Side-chain preferences of an antibody Fv against a Bacillales peptidase A2 domain-containing protein

The surface covered by the antibody Fv on this peptidase A2 domain-containing protein from Bacillales comprised a glycine-rich loop, an adjoining strand, a methionine-bearing loop and an acidic helical edge. All structures and binding effects described here were computed, and however plausible, none was measured.

Target sequence: MDIHYDGNLLTVELTVQYRSQSMKISDVIVDTGSSHTVFSPDVLEKIGVTYENGDPVYEAYGIGGTVPFYTKILDEIIIDSLRLERVEVDVGMLPKSHQGLLGLDILQANGFVVDLDKLELRLPESIS

Starting Fv: VH: QVQLVQSGAEVKKPGSSVKVSCKASGYNFKDFSIHWVRQAPGQGLEWMGEIYPLIDNPDYNQRFKGRVTITADESTSTAYMELSSLRSEDTAVYYCARVPVFEEDEDEIWGQGTLVTVSS VL: DIVMTQTPLSLSVTPGQPASISCRSSQSLLIDDGDNLLHWYLQKPGQSPQLLIYEASNRESGVPDRFSGSGSGTDFTLKISRVEAEDVGVYYCMQVFQSPKTFGQGTKLEIK

Predicted structure:
Amino acid sequence: MDIHYDGNLLTVELTVQYRSQSMKISDVIVDTGSSHTVFSPDVLEKIGVTYENGDPVYEAYGIGGTVPFYTKILDEIIIDSLRLERVEVDVGMLPKSHQGLLGLDILQANGFVVDLDKLELRLPESIS
Amino acid sequence: QVQLVQSGAEVKKPGSSVKVSCKASGYNFKDFSIHWVRQAPGQGLEWMGEIYPLIDNPDYNQRFKGRVTITADESTSTAYMELSSLRSEDTAVYYCARVPVFEEDEDEIWGQGTLVTVSS
Amino acid sequence: DIVMTQTPLSLSVTPGQPASISCRSSQSLLIDDGDNLLHWYLQKPGQSPQLLIYEASNRESGVPDRFSGSGSGTDFTLKISRVEAEDVGVYYCMQVFQSPKTFGQGTKLEIK
């Protein structure tokens, strides 16, 4: 799939599904420096993802003190031709209102190749 | 343009309640926390609490134990602070502030303040 | 609660001269990544507080470079290299390390 490069950040488009609702998210940062995939709460709210009592919560430090993030299991994430089912993601604030952050929990675990010459995010072709 | 506009001044009797509104505009309301700070006449600043609209999780200064309620209405981009069982010591200017999480984010913004006067 | 202690509580400065304000916390404000969760505010007469310095040493956007912050752990300092008439007001330090967030008592800056 194509990577968009704005001179600073690499972004991709992916599709998420939760409880029979799905949407495309077009501003997802490809971040090999992050161990976790994170989505903005206002984006996921559009498909009915909200904090529910019992969802895991963790805190991180920001400028104003600690800020909470919660964890949700999405029914499906579609990245190009790859369909991932029951995917654990974090939901929380992202800098500059970015919509998502694709981390190593998905990139490395599935063997994605980030091709900076062709500006592509792809799977290895010879897995059989 | 990012703005926090608070409700107008109020005069209240002891034992009553006041609810101050803080209407946000120019940014994604869920992406930032809202803090409430008050200042009694001639006194310093006192943090009352905050809310993270993301998980509807207010955090209160225990000095106000049970008297303060902080809420957020996402549909109107408005935060509220309600103080109950008012006393003359609660006479103060009440401020709301939007506090960033990241250095790259927009700057911290304060509302204009709301004077609440408690007198018999 | 973390107690924030400012000194002095009042300061009278001749225009063009430096000013220095101290803030001490009752416990360390340093987190594991090396940041100090300590902020400095100015409240000019009749105005809302405005953030000057965040995380001990970083100037907020639009704050003149005559303002600087330093210190770590429990001891912090705000310096104004050359005081101007527009710097009049009350200066507060604030910790955001833990709940409840707390302010110092304030330091009133006046022009001689």

Residues were numbered sequentially along each chain, without an antibody numbering scheme. Each variant was compared with the parent, meaning the best design up to that point.

Heavy-chain F32V, L54E and D105E with light-chain F97Y were together predicted to be neutral. Heavy-chain Leu54 had rested against target Pro41, Tyr70 and Gly92, whereas the glutamate met target Met93 and lay near the like-charged Asp42. Heavy-chain residue 105 lost its hydrogen bond to the target Lys96 backbone, and the other two positions stayed peripheral. The contacts did not explain why these losses were tolerated, and the parent was retained.

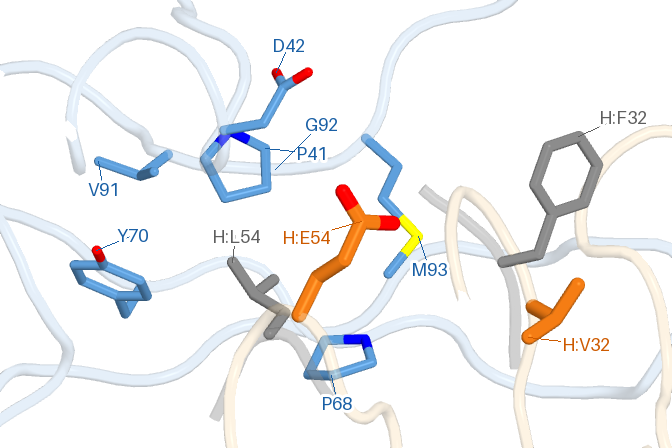
Heavy-chain L54E and F32V near target Pro41, Asp42, Tyr70 and Met93, with old side chains gray, new ones orange and target residues blue. In every panel, a dashed line is a polar contact in that particular model; only those that persist from model to model count as bonds in the text.

Light-chain Y54W, in the framework, was expected to leave affinity about the same and was not kept. Both rings lay against target Ile63, suggesting that the larger one had little to add.

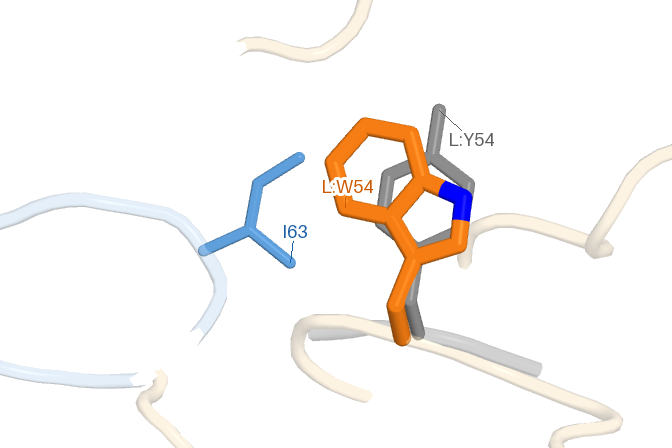
Light-chain Y54W beside target Ile63.

For heavy-chain Y52E, L54F and I55S with light-chain V96M, the predicted effect was negative. In the parent, the three CDR-H2 residues covered a largely nonpolar patch including target Pro41, Val67, Pro68 and Tyr70, while light-chain Val96 met target Gly64 and Gly65. The variant could not be placed reliably, so its contacts were unknown. Charged and small polar residues may have suited the patch poorly, but no single substitution could be blamed.

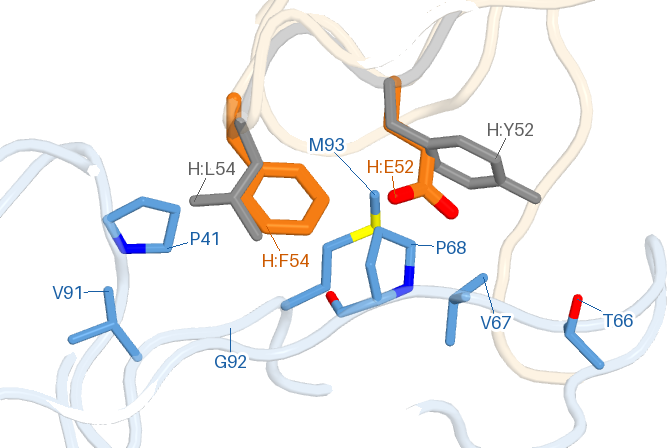
Heavy-chain L54F and Y52E, overlaid on the parent's pose, near target Pro41, Thr66, Val67 and Pro68.

Heavy-chain Y52F was expected to enhance affinity and was carried forward. Removing the hydroxyl eliminated a hydrogen bond to the target Thr66 backbone, but the ring stayed against target Val67, Pro68 and Met93. In such nonpolar surroundings, that bond may not have repaid the cost of stripping water from the hydroxyl.

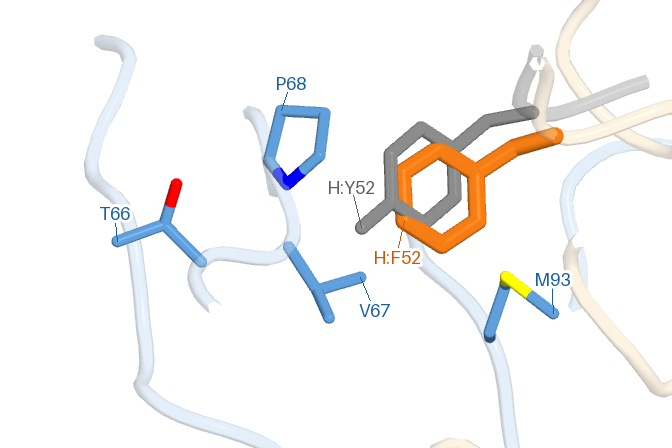
Heavy-chain Y52F near target Thr66, Val67, Pro68 and Met93, with the old binder overlaid on the new pose.

Heavy-chain F102M, in CDR-H3, was predicted to be deleterious. The phenylalanine had spanned target Met93, Leu94 and Pro95, whereas methionine only grazed target Ile63, Met93 and Pro95. A flexible chain, though hydrophobic, apparently could not replace the broad face of the ring.

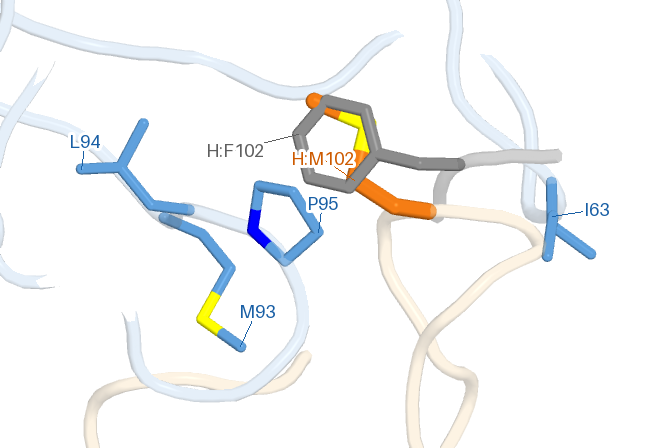
Heavy-chain F102M with target Ile63, Met93, Leu94 and Pro95.

Pairing heavy-chain F32S with F102V was expected to reduce affinity. Valine reached only target Pro95, and serine lost the marginal contact that heavy-chain Phe32 had made with target Met93. Poorer coverage by heavy-chain residue 102 was a plausible cause, although the two effects were not separated.

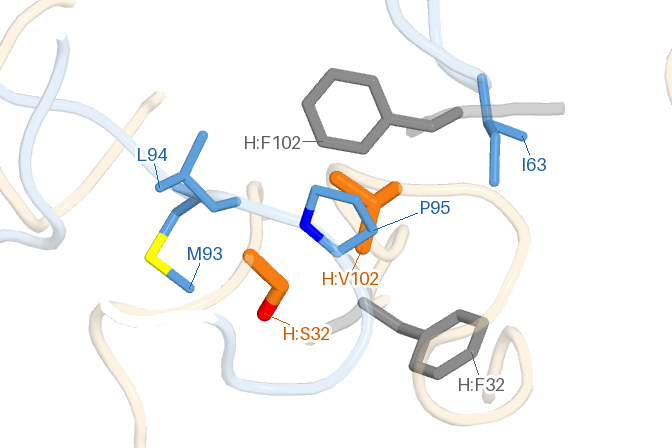
Heavy-chain F102V and F32S near target Met93, Leu94 and Pro95.

The predicted effect of heavy-chain F102D was negative. Aspartate kept contact with target Pro95 but not Met93 or Leu94, and brought a charge to a nonpolar surface. Taken together, the replacements suggested a need for a large ring, and the parent kept its phenylalanine.

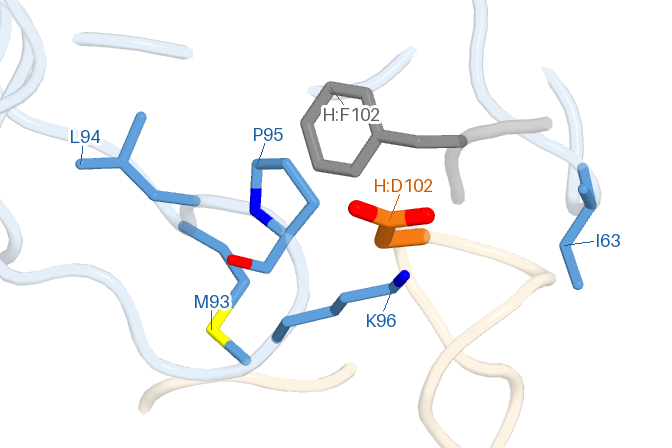
Heavy-chain F102D beside target Met93, Leu94, Pro95 and Lys96.

A variant combining heavy-chain D31Y, L54W and V101I with light-chain L37M was predicted to be beneficial and became the parent. Heavy-chain residue 31 exchanged hydrogen bonding with target Ser97 for contact with target Pro41, Asp42 and Met93, including a hydrogen bond to the Asp42 backbone. Heavy-chain Trp54 kept the leucine's contacts with target Pro41 and Met93, left Asp42, and extended to Val67, Pro68 and Tyr70. Heavy-chain Ile101 preserved a backbone hydrogen bond with target Ile63, and light-chain Met37 stayed against target Tyr61. Broader aromatic coverage may have helped, but no substitution was tested alone.

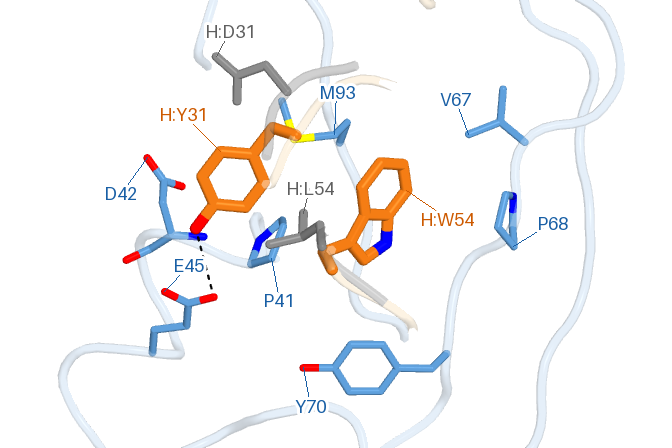
Heavy-chain L54W and D31Y near target Pro41, Asp42, Pro68 and Met93, with the old binder overlaid on the new pose.

Heavy-chain Y31R and N57L together were expected to enhance affinity, and both were kept. Arginine gave up the tyrosine's contacts and hydrogen-bonded to the backbone of target Leu94. Leucine settled against target Val57, which the asparagine had only brushed, while heavy-chain Ile55 lost contact with it. The new hydrogen bond, the nonpolar pairing or both could have been responsible.

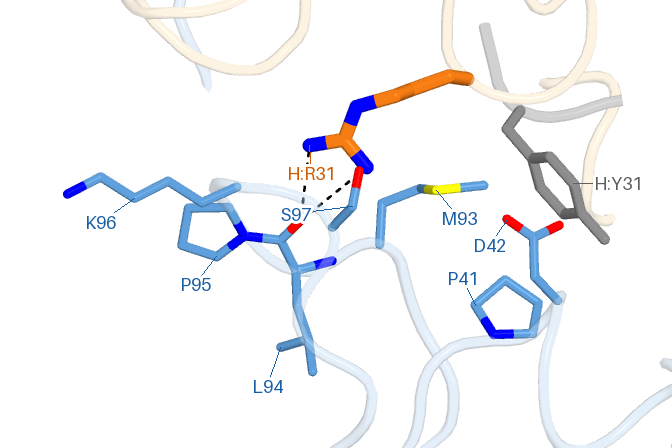
Heavy-chain Y31R among target Pro41, Asp42, Met93 and Leu94.

Heavy-chain I101L was predicted to be neutral, so isoleucine remained. Both isomers touched target Val67 and Met93 and formed the backbone hydrogen bond with target Ile63, suggesting that the branching point mattered little.

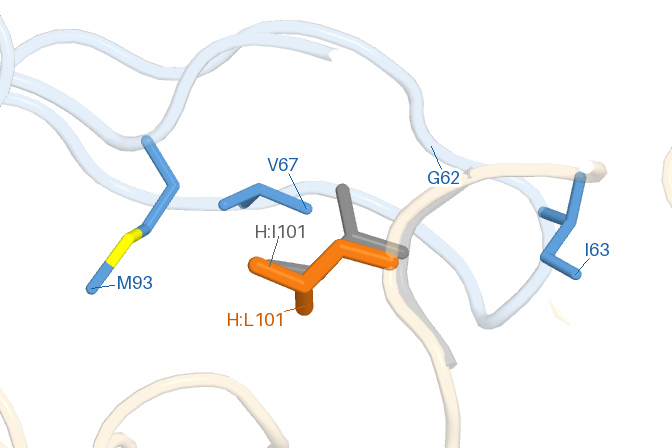
Heavy-chain I101L with target Ile63, Val67 and Met93.

Combining heavy-chain L57F and P100L with light-chain H39L and F97Y was expected to reduce affinity. Heavy-chain residue 57 lost its hold on target Val57, and light-chain Leu39 could not reproduce the histidine's hydrogen bond to the target Ile63 backbone. Heavy-chain Leu100 gained packing against target Ile63 and a backbone hydrogen bond with Gly64, while light-chain residue 97 kept its backbone bond to target Tyr61. The losses presumably outweighed the gains, though their individual shares were unresolved.

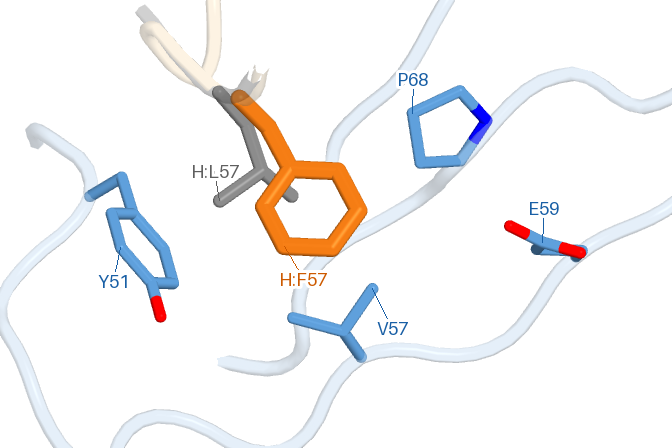
Heavy-chain L57F near target Tyr51, Val57, Glu59 and Pro68.

For heavy-chain S33P, in CDR-H1, the predicted effect was positive, and the substitution was adopted. Serine had made no consistent contact, and proline only skimmed target Val67, although heavy-chain Pro100 now lay against target Ile63. These small changes did not clearly account for the result; proline may have restrained the loop in a suitable shape.

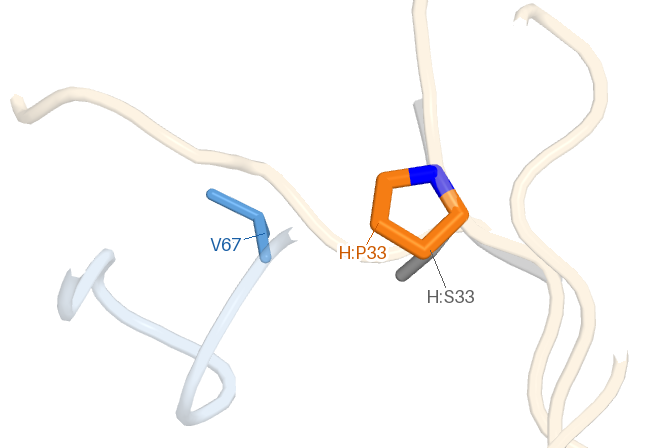
Heavy-chain S33P beside target Val67.

Heavy-chain K30E was expected to have little effect on affinity and was not adopted. It replaced a salt bridge to target Glu45 with two neighboring negative charges. The contacts alone did not explain this tolerance, though water may have screened the charges.

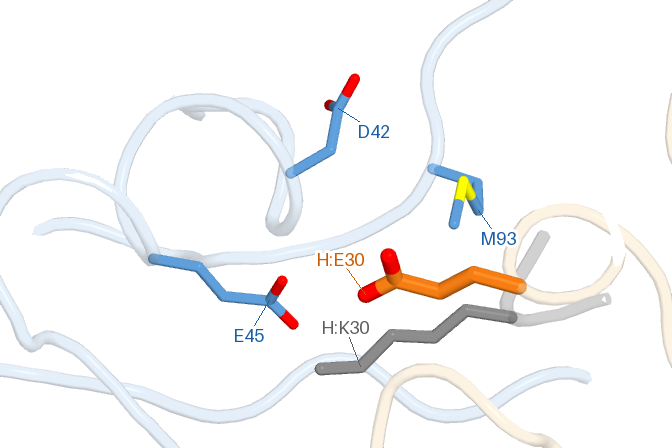
Heavy-chain K30E near target Asp42, Glu45 and Met93.

The predicted effect of heavy-chain N28D was neutral, leaving the parent unchanged. Asparagine had made only glancing contact with target Asp42 and aspartate had no lasting partner, so there was probably little to lose.

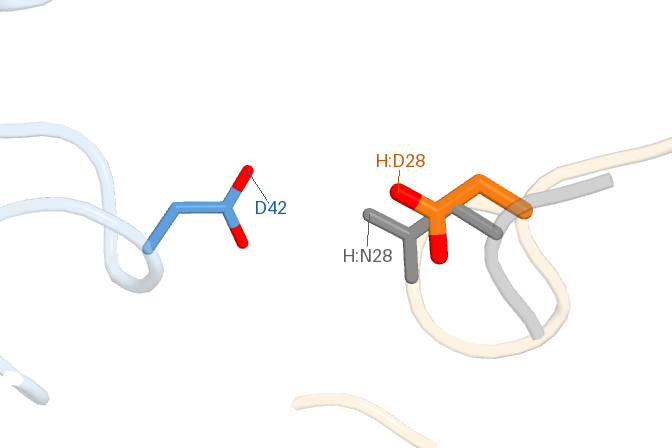
Heavy-chain N28D near target Asp42.

Heavy-chain W54M with E104Q was predicted to be deleterious. Methionine touched target Pro41, Asp42 and Met93 but lacked the tryptophan's reach to Val67 and Pro68 and its hydrogen bond to the Pro68 backbone. Glutamine lost the glutamate's packing against target Lys96 and its bond to that residue's backbone, and merely brushed target Pro95. Either loss could have contributed.

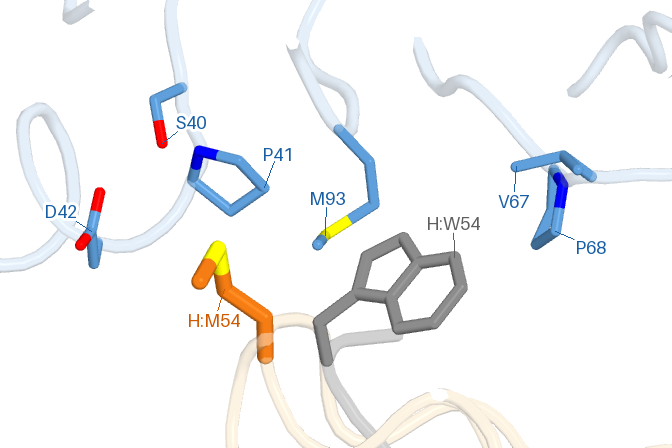
Heavy-chain W54M among target Pro41, Asp42, Val67, Pro68 and Met93.

The best design was therefore the variant that introduced heavy-chain S33P, and its predicted binding was far better than that of the starting Fv. It carried heavy-chain D31R, S33P, Y52F, L54W, N57L and V101I with light-chain L37M, and its interface was modelled with confidence.

Final Fv: VH: QVQLVQSGAEVKKPGSSVKVSCKASGYNFKRFPIHWVRQAPGQGLEWMGEIFPWIDLPDYNQRFKGRVTITADESTSTAYMELSSLRSEDTAVYYCARVPIFEEDEDEIWGQGTLVTVSS VL: DIVMTQTPLSLSVTPGQPASISCRSSQSLLIDDGDNMLHWYLQKPGQSPQLLIYEASNRESGVPDRFSGSGSGTDFTLKISRVEAEDVGVYYCMQVFQSPKTFGQGTKLEIK

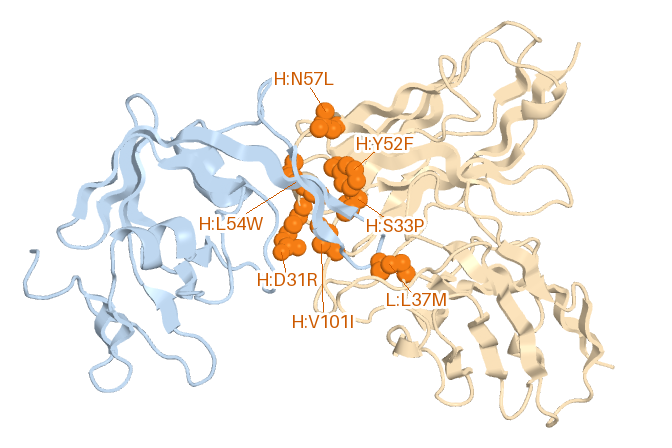
The final complex, with the target pale blue, the binder pale orange and side chains that differ from the start as orange spheres.

Overall, the predictions favored aromatic coverage of the target's nonpolar surface, supported by hydrogen bonds to its backbone. The clearest preferences, from single substitutions, were heavy-chain Phe52 against target Val67 and Pro68, heavy-chain Phe102 across target Met93 to Pro95, and heavy-chain Pro33. Combined substitutions supported heavy-chain Trp54 between target Pro41 and Pro68, heavy-chain Leu57 near target Tyr51 and Val57, and backbone-binding polar groups from heavy-chain Arg31, heavy-chain Glu104 and light-chain His39. Heavy-chain position 101 accepted either isoleucine or leucine, and charge at heavy-chain positions 28 and 30 mattered little. The predictions argued against nonaromatic residues at heavy-chain position 102 and, less directly, against thinning the hydrophobic face of CDR-H2 or removing the hydrogen bonds to target Ile63 and Lys96.